# Refining a minibinder against a Kehishuvirus zinc-ribbon protein

A tryptophan sits on a loop between two helical stretches of the target, a zinc-ribbon domain-containing protein from an unclassified Kehishuvirus. Around it lie methionines, leucines and several charged side chains, and a 68-residue minibinder meets this surface with two helices. All structures and binding outcomes here are computed predictions, and none comes from an experiment.

Target sequence: METKYKPVIGTKYGLWTVISEQVKQGSVKLGTTQRTAYWKVRCECGRESWRSAYNLTHGITNSCKSCCKCPNDVNTFINNYYKRVVRRADREGFECNVTPKYLEELYLSQGKKCALSGLDLEFAPQYRKLNDQNVSLDRIDPTKGYIMGNVQWVHKHINMMKWKLSQEEFIKLCSLVAGYSKCL

Starting binder: GDEERLEAPMRLRQLALRALRRRLPSTPRDSPERRSLQRFIREIQRQMAQIKRDFRQQQRRRRRRRRR

A model of the two together, with the target as the first chain:
């Protein structure tokens, strides 16, 4: 089957970049005989695939499967993060009564900023892994579980510095550091 | 990375310890203030030791999972 538009090497379609000339019939997909032309494309994440001109030019495909699964809204990212929170709570023996909706509302109520430092928070919205976001769910009292009123969104580096301290203990420690920086 | 999991909590405590040690000589001897600072110094030192132990344990668990 012939297409009206022929991709050229270097052309971008969403996250795809065309990296080959046209290949016709059969050999593009193992185990099948194809009558359409395909071009090799590379996603920005480095994955490669073979796509037809029709699918590329009509926006049917804009990225590899992994990048396509990186949703654009906060609710979907928080749902995926929530699953990890539930698993962690179960593994460590902590109660968990927070919900994805509660966590989303909490994130928005914090103005998308770290509850402790005011640093901007970002989930990984595109083709990045969930672990590449700079957010972490912090337990205000580390002796309690992931329960409503005991969690907040914080920047992951802040949470690493807090370690196992309560929020009160952590703020006290930071106040000492800040005092030193003001010419003790 | 793995290094940040050790360095970030340690550096904050190193800075705090430095601040407390600089304050200590200016406090009256045998005062409640001096005893409070000394207690805080000991607590920070205890936390730093535990952070190092936790990091070593985490590294051991990761090696065991890779070996099976």
């Amino acid at each position: 089957m012939e297409t009206k538009y022929k991709p050229v090497i270097g052309t971008k379609y969403g996250l795809w970049t065309v990296i080959s000339e046209q290949v016709k019939q059969g050999s593009v997909k193992l185990g099948t005989t194809q009558r359409t032309a395909y071009w090799k494309v590379r996603c920005e994440c480095g994955r490669e695939s073979w796509r037809s001109a029709y699918n590329l030019t009509h926006g049917i495909t804009n990225s590899c499967k992994s990048c396509c699964k990186c949703p654009n809204d906060v609710n979907t990212f928080i749902n995926n993060y929530y699953k990890r929170v539930v698993r962690r709570a179960d593994r460590e023996g902590f109660e968990c009564n927070v919900t994805p909706k509660y966590l989303e509302e909490l994130y928005l109520s914090q103005g998308k900023k770290c509850a402790l430092s005011g640093l901007d928070l970002e989930f990984a919205p595109q083709y990045r892994k969930l672990n590449d976001q700079n957010v972490s769910l912090d337990r205000i009292d580390p002796t309690k579980g992931y329960i409503m009123g005991n969690v907040q969104w914080v920047h992951k580096h802040i949470n690493m510095m807090k370690w196992k301290l309560s929020q009160e203990e952590f703020i006290k420690l930071c106040s000492l550091v800040a005092g030193y920086s003001k010419c003790l | 990375g793995d290094e940040e999991r050790l360095e970030a909590p340690m550096r904050l405590r190193q800075l705090a310890l430095r601040a407390l040690r600089r304050r200590l000589p200016s406090t009256p001897r045998d005062s409640p203030e001096r005893r409070s600072l000394q207690r805080f110094i000991r607590e920070i030192q205890r936390q730093m030791a535990q952070i190092k132990r936790d990091f070593r344990q985490q590294q051991r668990r990761r090696r065991r999972r890779r070996r099976r």

In the starting model, binder helix 1 runs from the target's Met160 past Leu173 to Tyr180, while helix 2 reaches the loop tryptophan, Trp163. Each design makes substitutions in the best binder so far, called the working design, and is compared with it.

## 1. A16M

Provided A16M is present, the binder's hold on the target is predicted to loosen. Ala16, on helix 1, rests against the target's Leu173. With methionine there, no reliable bound arrangement emerges, possibly because the longer side chain lacks room. Ala16 stays.

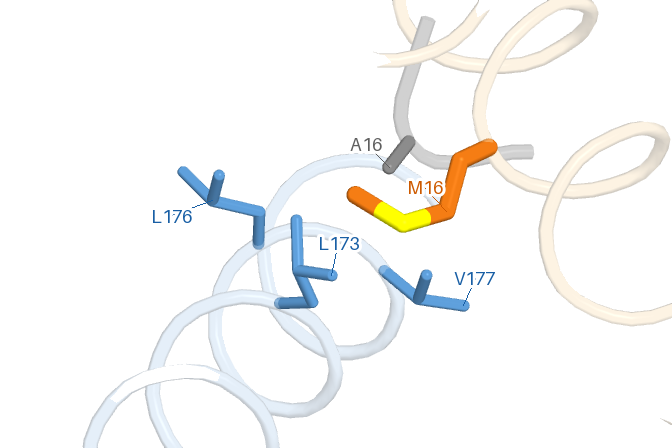
A16M beside target Leu173, Leu176 and Val177, with the old side chain gray, the new one orange and target residues blue. Here and below, any dashes link polar atoms that lie close in one sampled model; the text counts only contacts that most of the models share.

## 2. R22H/F40L

According to the prediction, R22H/F40L binds far better than the working design. On helix 1, Arg22 packs against and hydrogen-bonds to the target's Tyr180; histidine keeps only the packing. On helix 2, Phe40 lies against target Lys172 and Leu176, whereas leucine finds no steady partner. Binder Asp54 gains a hydrogen bond to Trp163, while Arg13 and Ala16 lose some packing.

These contacts do not readily explain so large a gain, and neither substitution can be credited alone. Both enter the working design.

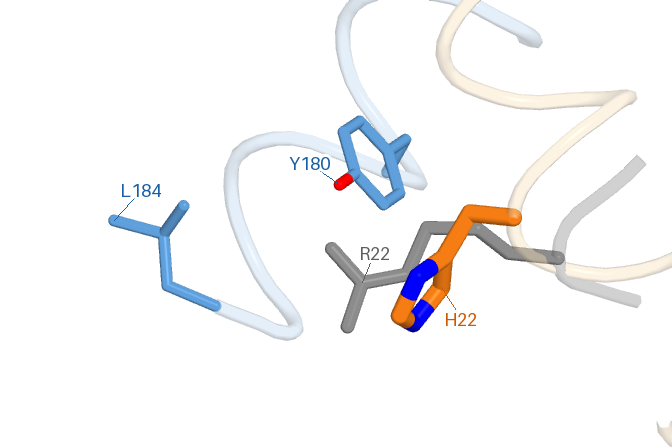
R22H with target Tyr180 and Leu184.

## 3. P9L/R13V/L20Y

As a result of P9L/R13V/L20Y, much predicted affinity is lost. All three positions are on helix 1. Pro9 touches the target's Met160, Leu20 touches its Leu176, and Arg13 hydrogen-bonds to its backbone at Met161 while packing on Leu173. Valine's side chain cannot form that bond, but the variant cannot be placed with confidence and the cause remains open. The working design is unchanged.

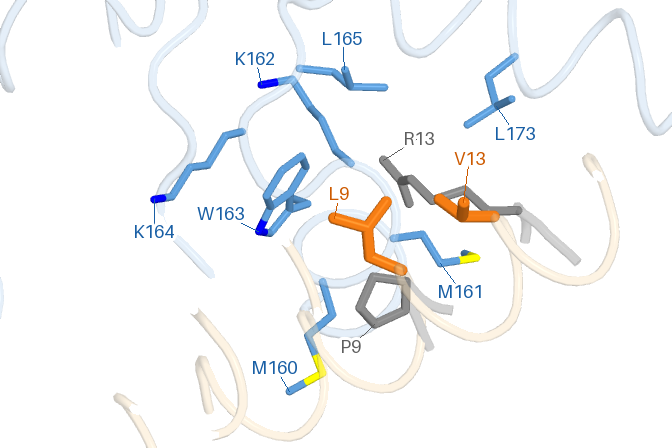
R13V and P9L laid onto the earlier design's pose, with target Met160, Met161, Trp163 and Leu173.

## 4. E4L/R13V/I51Y

In the modelled complex, E4L/R13V/I51Y is a strongly affinity-reducing change. Leucine removes the group with which binder Glu4 hydrogen-bonds to the target's His157, and tyrosine adds bulk where Ile51 meets Trp163. Again there is no dependable pose. R13V, shared with design 3, is a suspect, though it is not tested alone. None is kept.

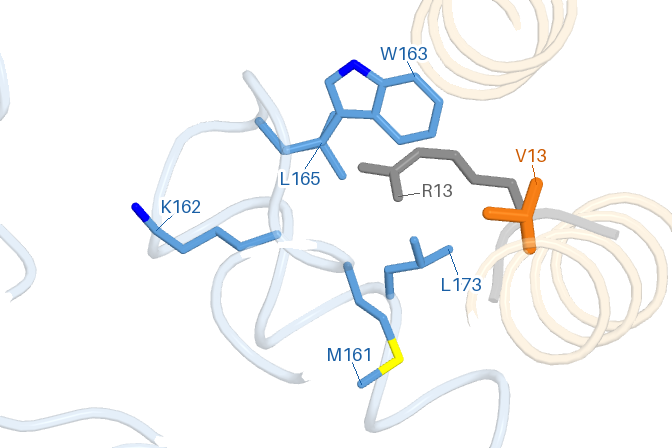
R13V with target Met161, Lys162, Trp163, Leu165 and Leu173.

## 5. Q47N

Variant Q47N has far lower predicted affinity than the working design. Gln47, on helix 2, packs against the target's Trp163; asparagine, one carbon shorter, only grazes Trp163 and Leu165. Binder Asp54 trades its hydrogen bond to the tryptophan for packing, while Arg13 and Ala16 pick up contacts. A looser fit around the indole ring may explain the drop in this sequence context. Gln47 is retained.

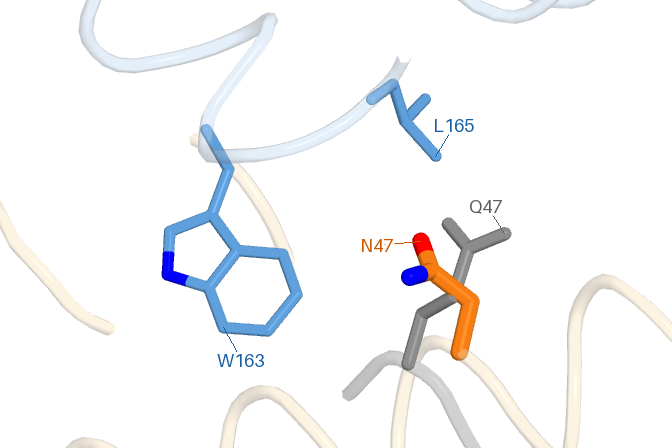
Q47N with target Trp163 and Leu165.

## 6. R5Y/P9W/A16Y

The binder receives R5Y/P9W/A16Y, and the predicted outcome is a steep decline in binding. Three large aromatics arrive on helix 1. Arg5 and Pro9 face the target's Met160, and Ala16 now sits lightly against its Leu173, Leu176 and Val177. No convincing complex results. Crowding at position 16 would agree with design 1, although the other substitutions may contribute. All are dropped.

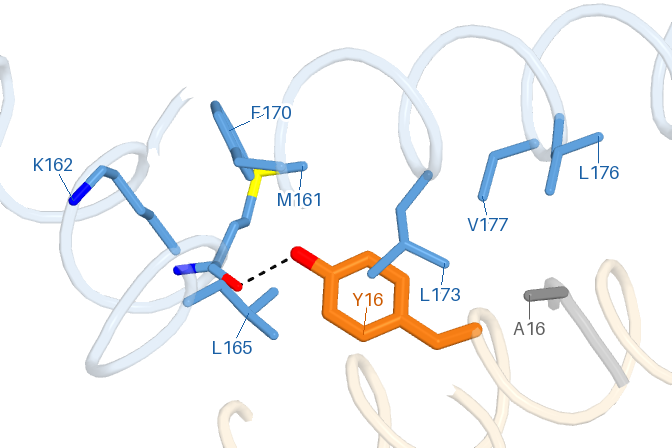
A16Y among target residues including Phe170, Leu173, Leu176 and Val177.

## 7. L12V/L15A/I51W

With L12V/L15A/I51W present, the binder's grip is expected to loosen greatly. Binder Leu12 nestles among the target's Met161, Phe170, Leu173 and Cys174, and Leu15 covers its Val177. Shrinking both plausibly leaves hydrophobic surface unfilled, while tryptophan at 51 may crowd Trp163. The pose is too uncertain to separate these effects, and the variant is set aside.

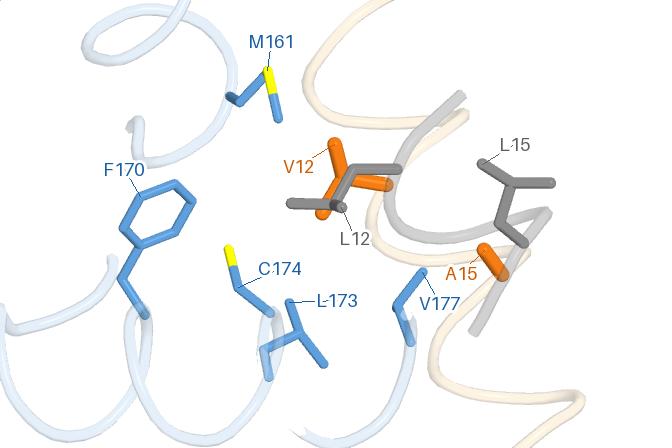
L12V and L15A with target Met161, Phe170, Leu173, Cys174 and Val177.

## 8. L12F

The prediction has L12F binding far worse than the working design. Phenylalanine keeps position 12 hydrophobic but brings a larger, flat ring to the pocket around target Met161 and Phe170. With no trustworthy pose to inspect, the contacts cannot say why this sequence suffers. Leu12 is retained.

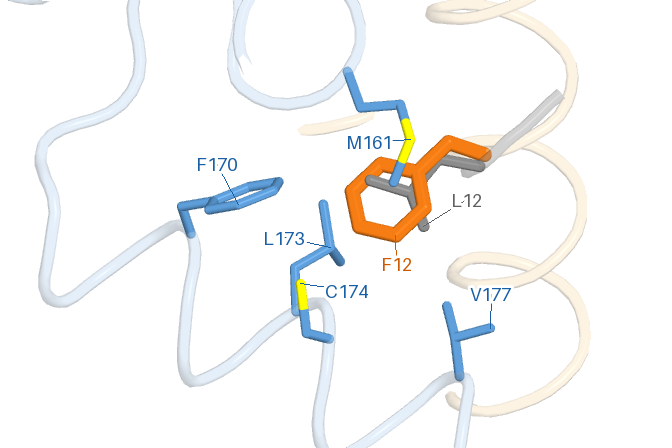
L12F with target Met161, Phe170, Leu173, Cys174 and Val177.

## 9. A8Y

As a result of A8Y, predicted affinity is gained. Ala8, on helix 1, scarcely reaches the target's Met160 and Met161. Tyrosine packs against both and against His157, to which it also hydrogen-bonds. Binder Arg13 and Ala16 recover their packing on Trp163 and Leu173, respectively.

Tyrosine probably suits this spot because its ring covers the methionines while its hydroxyl can serve a polar neighbor. A8Y joins the working design.

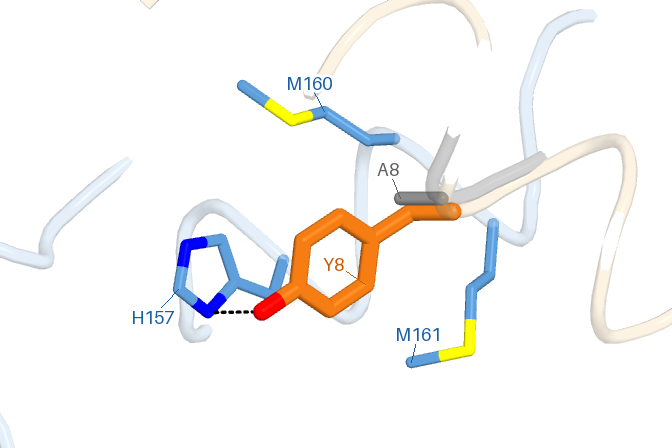
A8Y with target His157, Met160 and Met161.

## 10. L15M/D54R

For the computed complex, L15M/D54R is a sharply affinity-reducing change. Methionine at binder position 15 touches the target's Val177 just as leucine does. On helix 2, however, Asp54 forms a salt bridge with target Lys164 and a hydrogen bond with Trp163, and arginine replaces these with a positive charge near that lysine.

Repulsion is the likelier cause, though it is not isolated, and binder Glu4 and Leu12 also lose contacts. Neither substitution is kept.

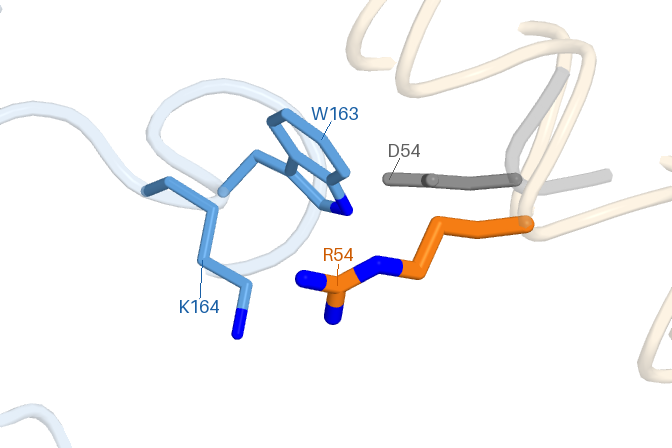
D54R with target Trp163 and Lys164.

## 11. R13N/D54I

Variant R13N/D54I falls far below the working design in predicted affinity. Asparagine is polar but may be too short to reach the target backbone at Met161 as Arg13 does. Isoleucine cannot reproduce Asp54's bonds to target Trp163 and Lys164. The model finds no secure placement, so either could be responsible, and both are discarded.

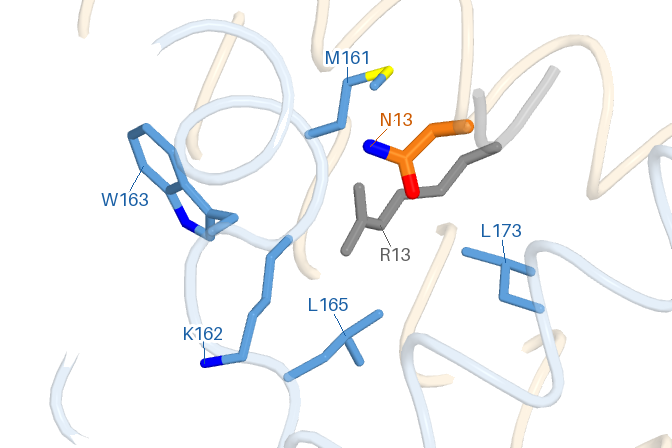
R13N with target Met161, Lys162, Trp163, Leu165 and Leu173.

## 12. R13H

One substitution is made, R13H, and the outcome is a large decline in predicted binding. Arg13 bonds to the target backbone at Met161 and lies against Trp163 and Leu173. Histidine is shorter and mostly uncharged, and the variant yields no reliable complex. This particular working design seems to depend on the arginine, which stays.

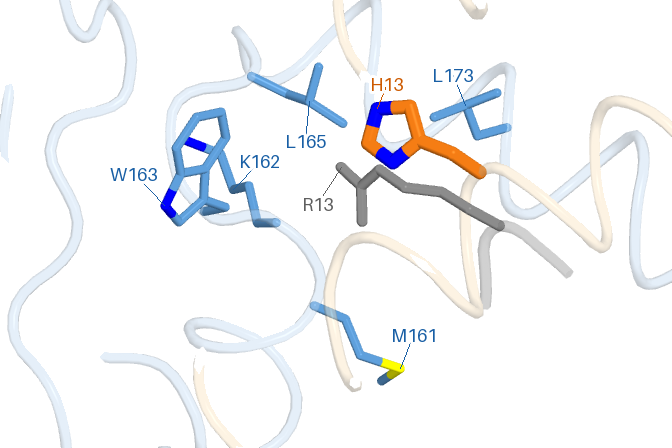
R13H with target Met161, Lys162, Trp163, Leu165 and Leu173.

## 13. L12F/S36E/Q47N

Provided L12F/S36E/Q47N is present, the binder's hold is predicted to tighten. Phe12 occupies the same target pocket as leucine, and Asn47 packs on Trp163 as glutamine does. On helix 2, Ser36 has no steady partner, but glutamate forms a salt bridge with the target's Lys172.

Binder Arg39 also pairs with target Glu169, and Arg13 adds a bond to the backbone of Lys162. On the other hand, binder Glu43 comes close to the like-charged Glu169, Arg13 and Ala16 leave Leu173, and Asp54 loses its hydrogen bond to Trp163.

L12F and Q47N each fare badly alone in earlier backgrounds, so context matters. The new salt bridges may steady helix 2, but Tyr8 has also arrived since those designs, and S36E is never tested alone. All three are carried forward.

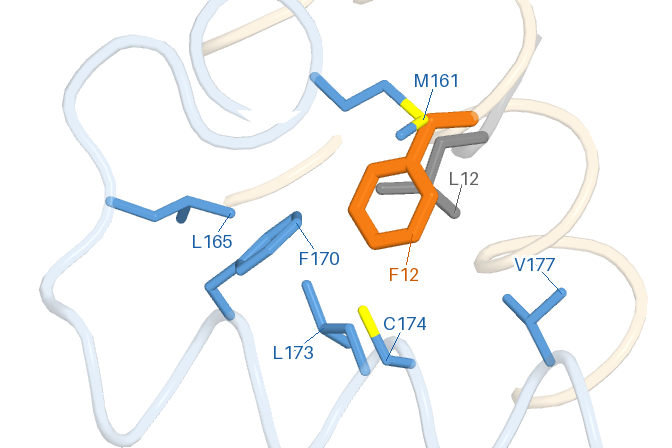
L12F with target Met161, Leu165, Phe170, Leu173, Cys174 and Val177.

## 14. L37Y

According to the prediction, L37Y binds about as well as the working design. Leu37, on helix 2, makes no steady target contact, and tyrosine merely brushes the target's Leu176. Binder Leu40 gains packing on Leu173. Such peripheral bulk appears to add little, and Leu37 stays.

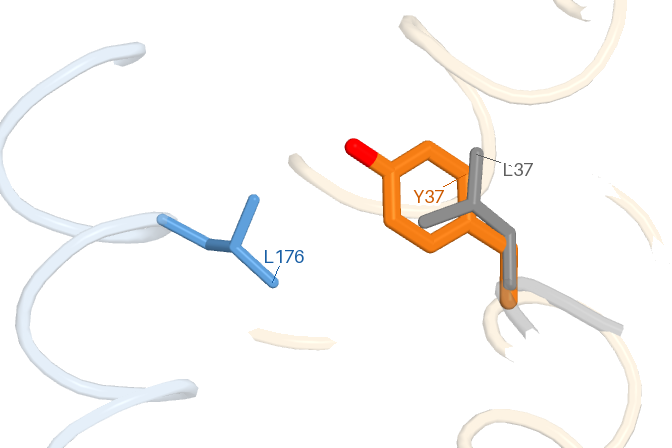
L37Y with target Leu176.

## 15. R13L/E43K

As a result of R13L/E43K, predicted affinity is lost. Lysine at binder position 43 turns the like-charge encounter with target Glu169 into a salt bridge and packs against Leu165. Leucine at 13, however, gives up arginine's backbone bonds and its contact with Trp163, only skimming Leu165. Binder Tyr8 loses its hydrogen bond to His157, while Ala16, Leu20 and Leu40 gain packing.

The losses along helix 1 may outweigh the better charge pairing, but the two substitutions cannot be judged separately. Neither is adopted.

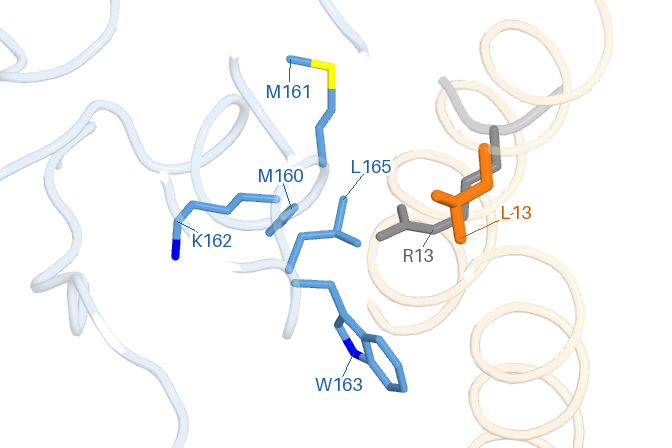
R13L with target Met160, Met161, Lys162, Trp163 and Leu165.

## 16. R34A

In the modelled complex, R34A is roughly an affinity-neutral change. Neither arginine nor alanine at this helix 2 position steadily touches the target, which probably explains the indifference. Binder Leu40 gains contact with target Leu173, to no evident benefit. Arg34 stays.

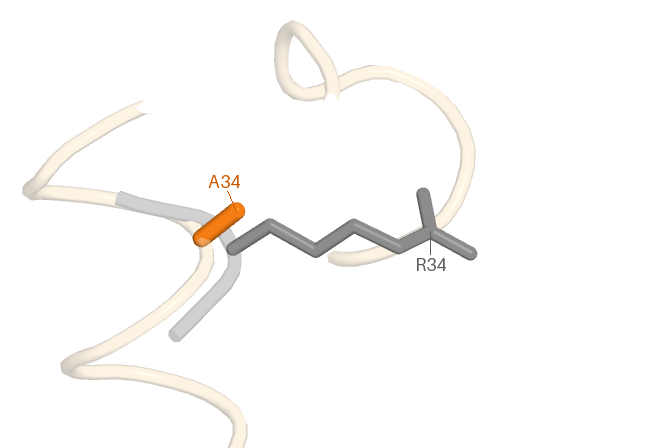
R34A, with no target residue close enough to be drawn.

## 17. R13H

Variant R13H has predicted affinity similar to that of the working design. Histidine forfeits the hydrogen bonds to the target backbone and only lightly touches Met161, Trp163 and Leu165. Binder Pro9, Ala16 and Ala19 gain packing, while Ile44 loses some.

The same substitution is very costly in design 12. The changes from design 13 apparently make the interface less reliant on Arg13. With no gain on offer, arginine is retained.

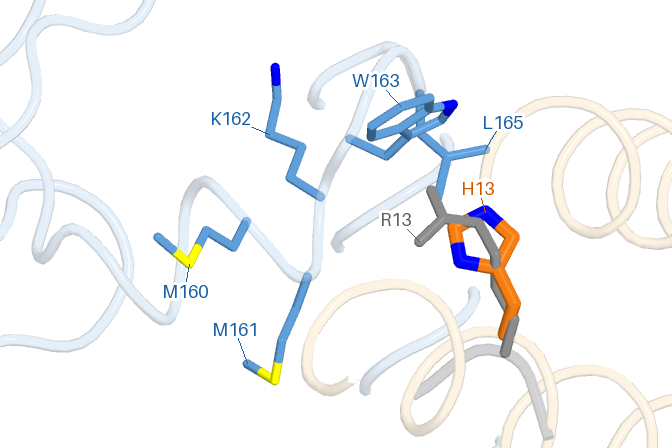
R13H with target Met160, Met161, Lys162, Trp163 and Leu165.

## The resulting binder

The best binder is design 13, which carries A8Y/L12F/R22H/S36E/F40L/Q47N relative to the start. Its interface is modelled with confidence, and it is predicted to bind far better than the starting sequence.

Final binder: GDEERLEYPMRFRQLALRALRHRLPSTPRDSPERRELQRLIREIQRNMAQIKRDFRQQQRRRRRRRRR

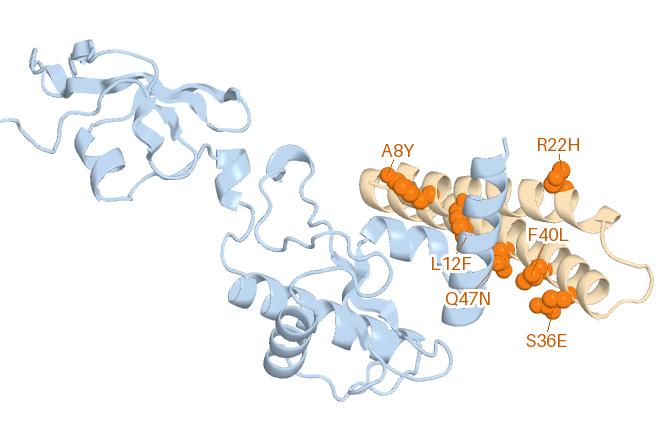
The whole final complex, with the target pale blue, the binder pale orange and side chains that differ from the start as orange spheres.

## What this target wants from a binder

On binder helix 1, the predictions favor tyrosine at position 8, covering the target's Met160 and Met161 and bonding to His157. They favor a sizeable hydrophobic residue at 12, in the pocket of Met161, Phe170, Leu173 and Cys174, with leucine or phenylalanine depending on the surrounding sequence. Position 16 does best small, and Leu15, Leu20 and His22 continue the packing toward target Tyr180. Arginine is the safest choice at 13, where it reaches the target backbone, although histidine is tolerated in the final background.

On helix 2, the favored design sets Asn47, Gln50 and Ile51 against the target's Trp163 and complements the target's charges, with Glu36 facing Lys172 and Arg39 facing Glu169. The substitutions tried at 34 and 37 make little difference.

The predictions argue against bulk at 16. More tentatively, since these changes come only in combinations, they disfavor smaller residues at 12 and 15, aliphatic residues at 13, large aromatics at 51 and a positive charge at 54 near target Lys164. They also favor retesting a substitution once the rest of the binder has changed, because its effect can change too.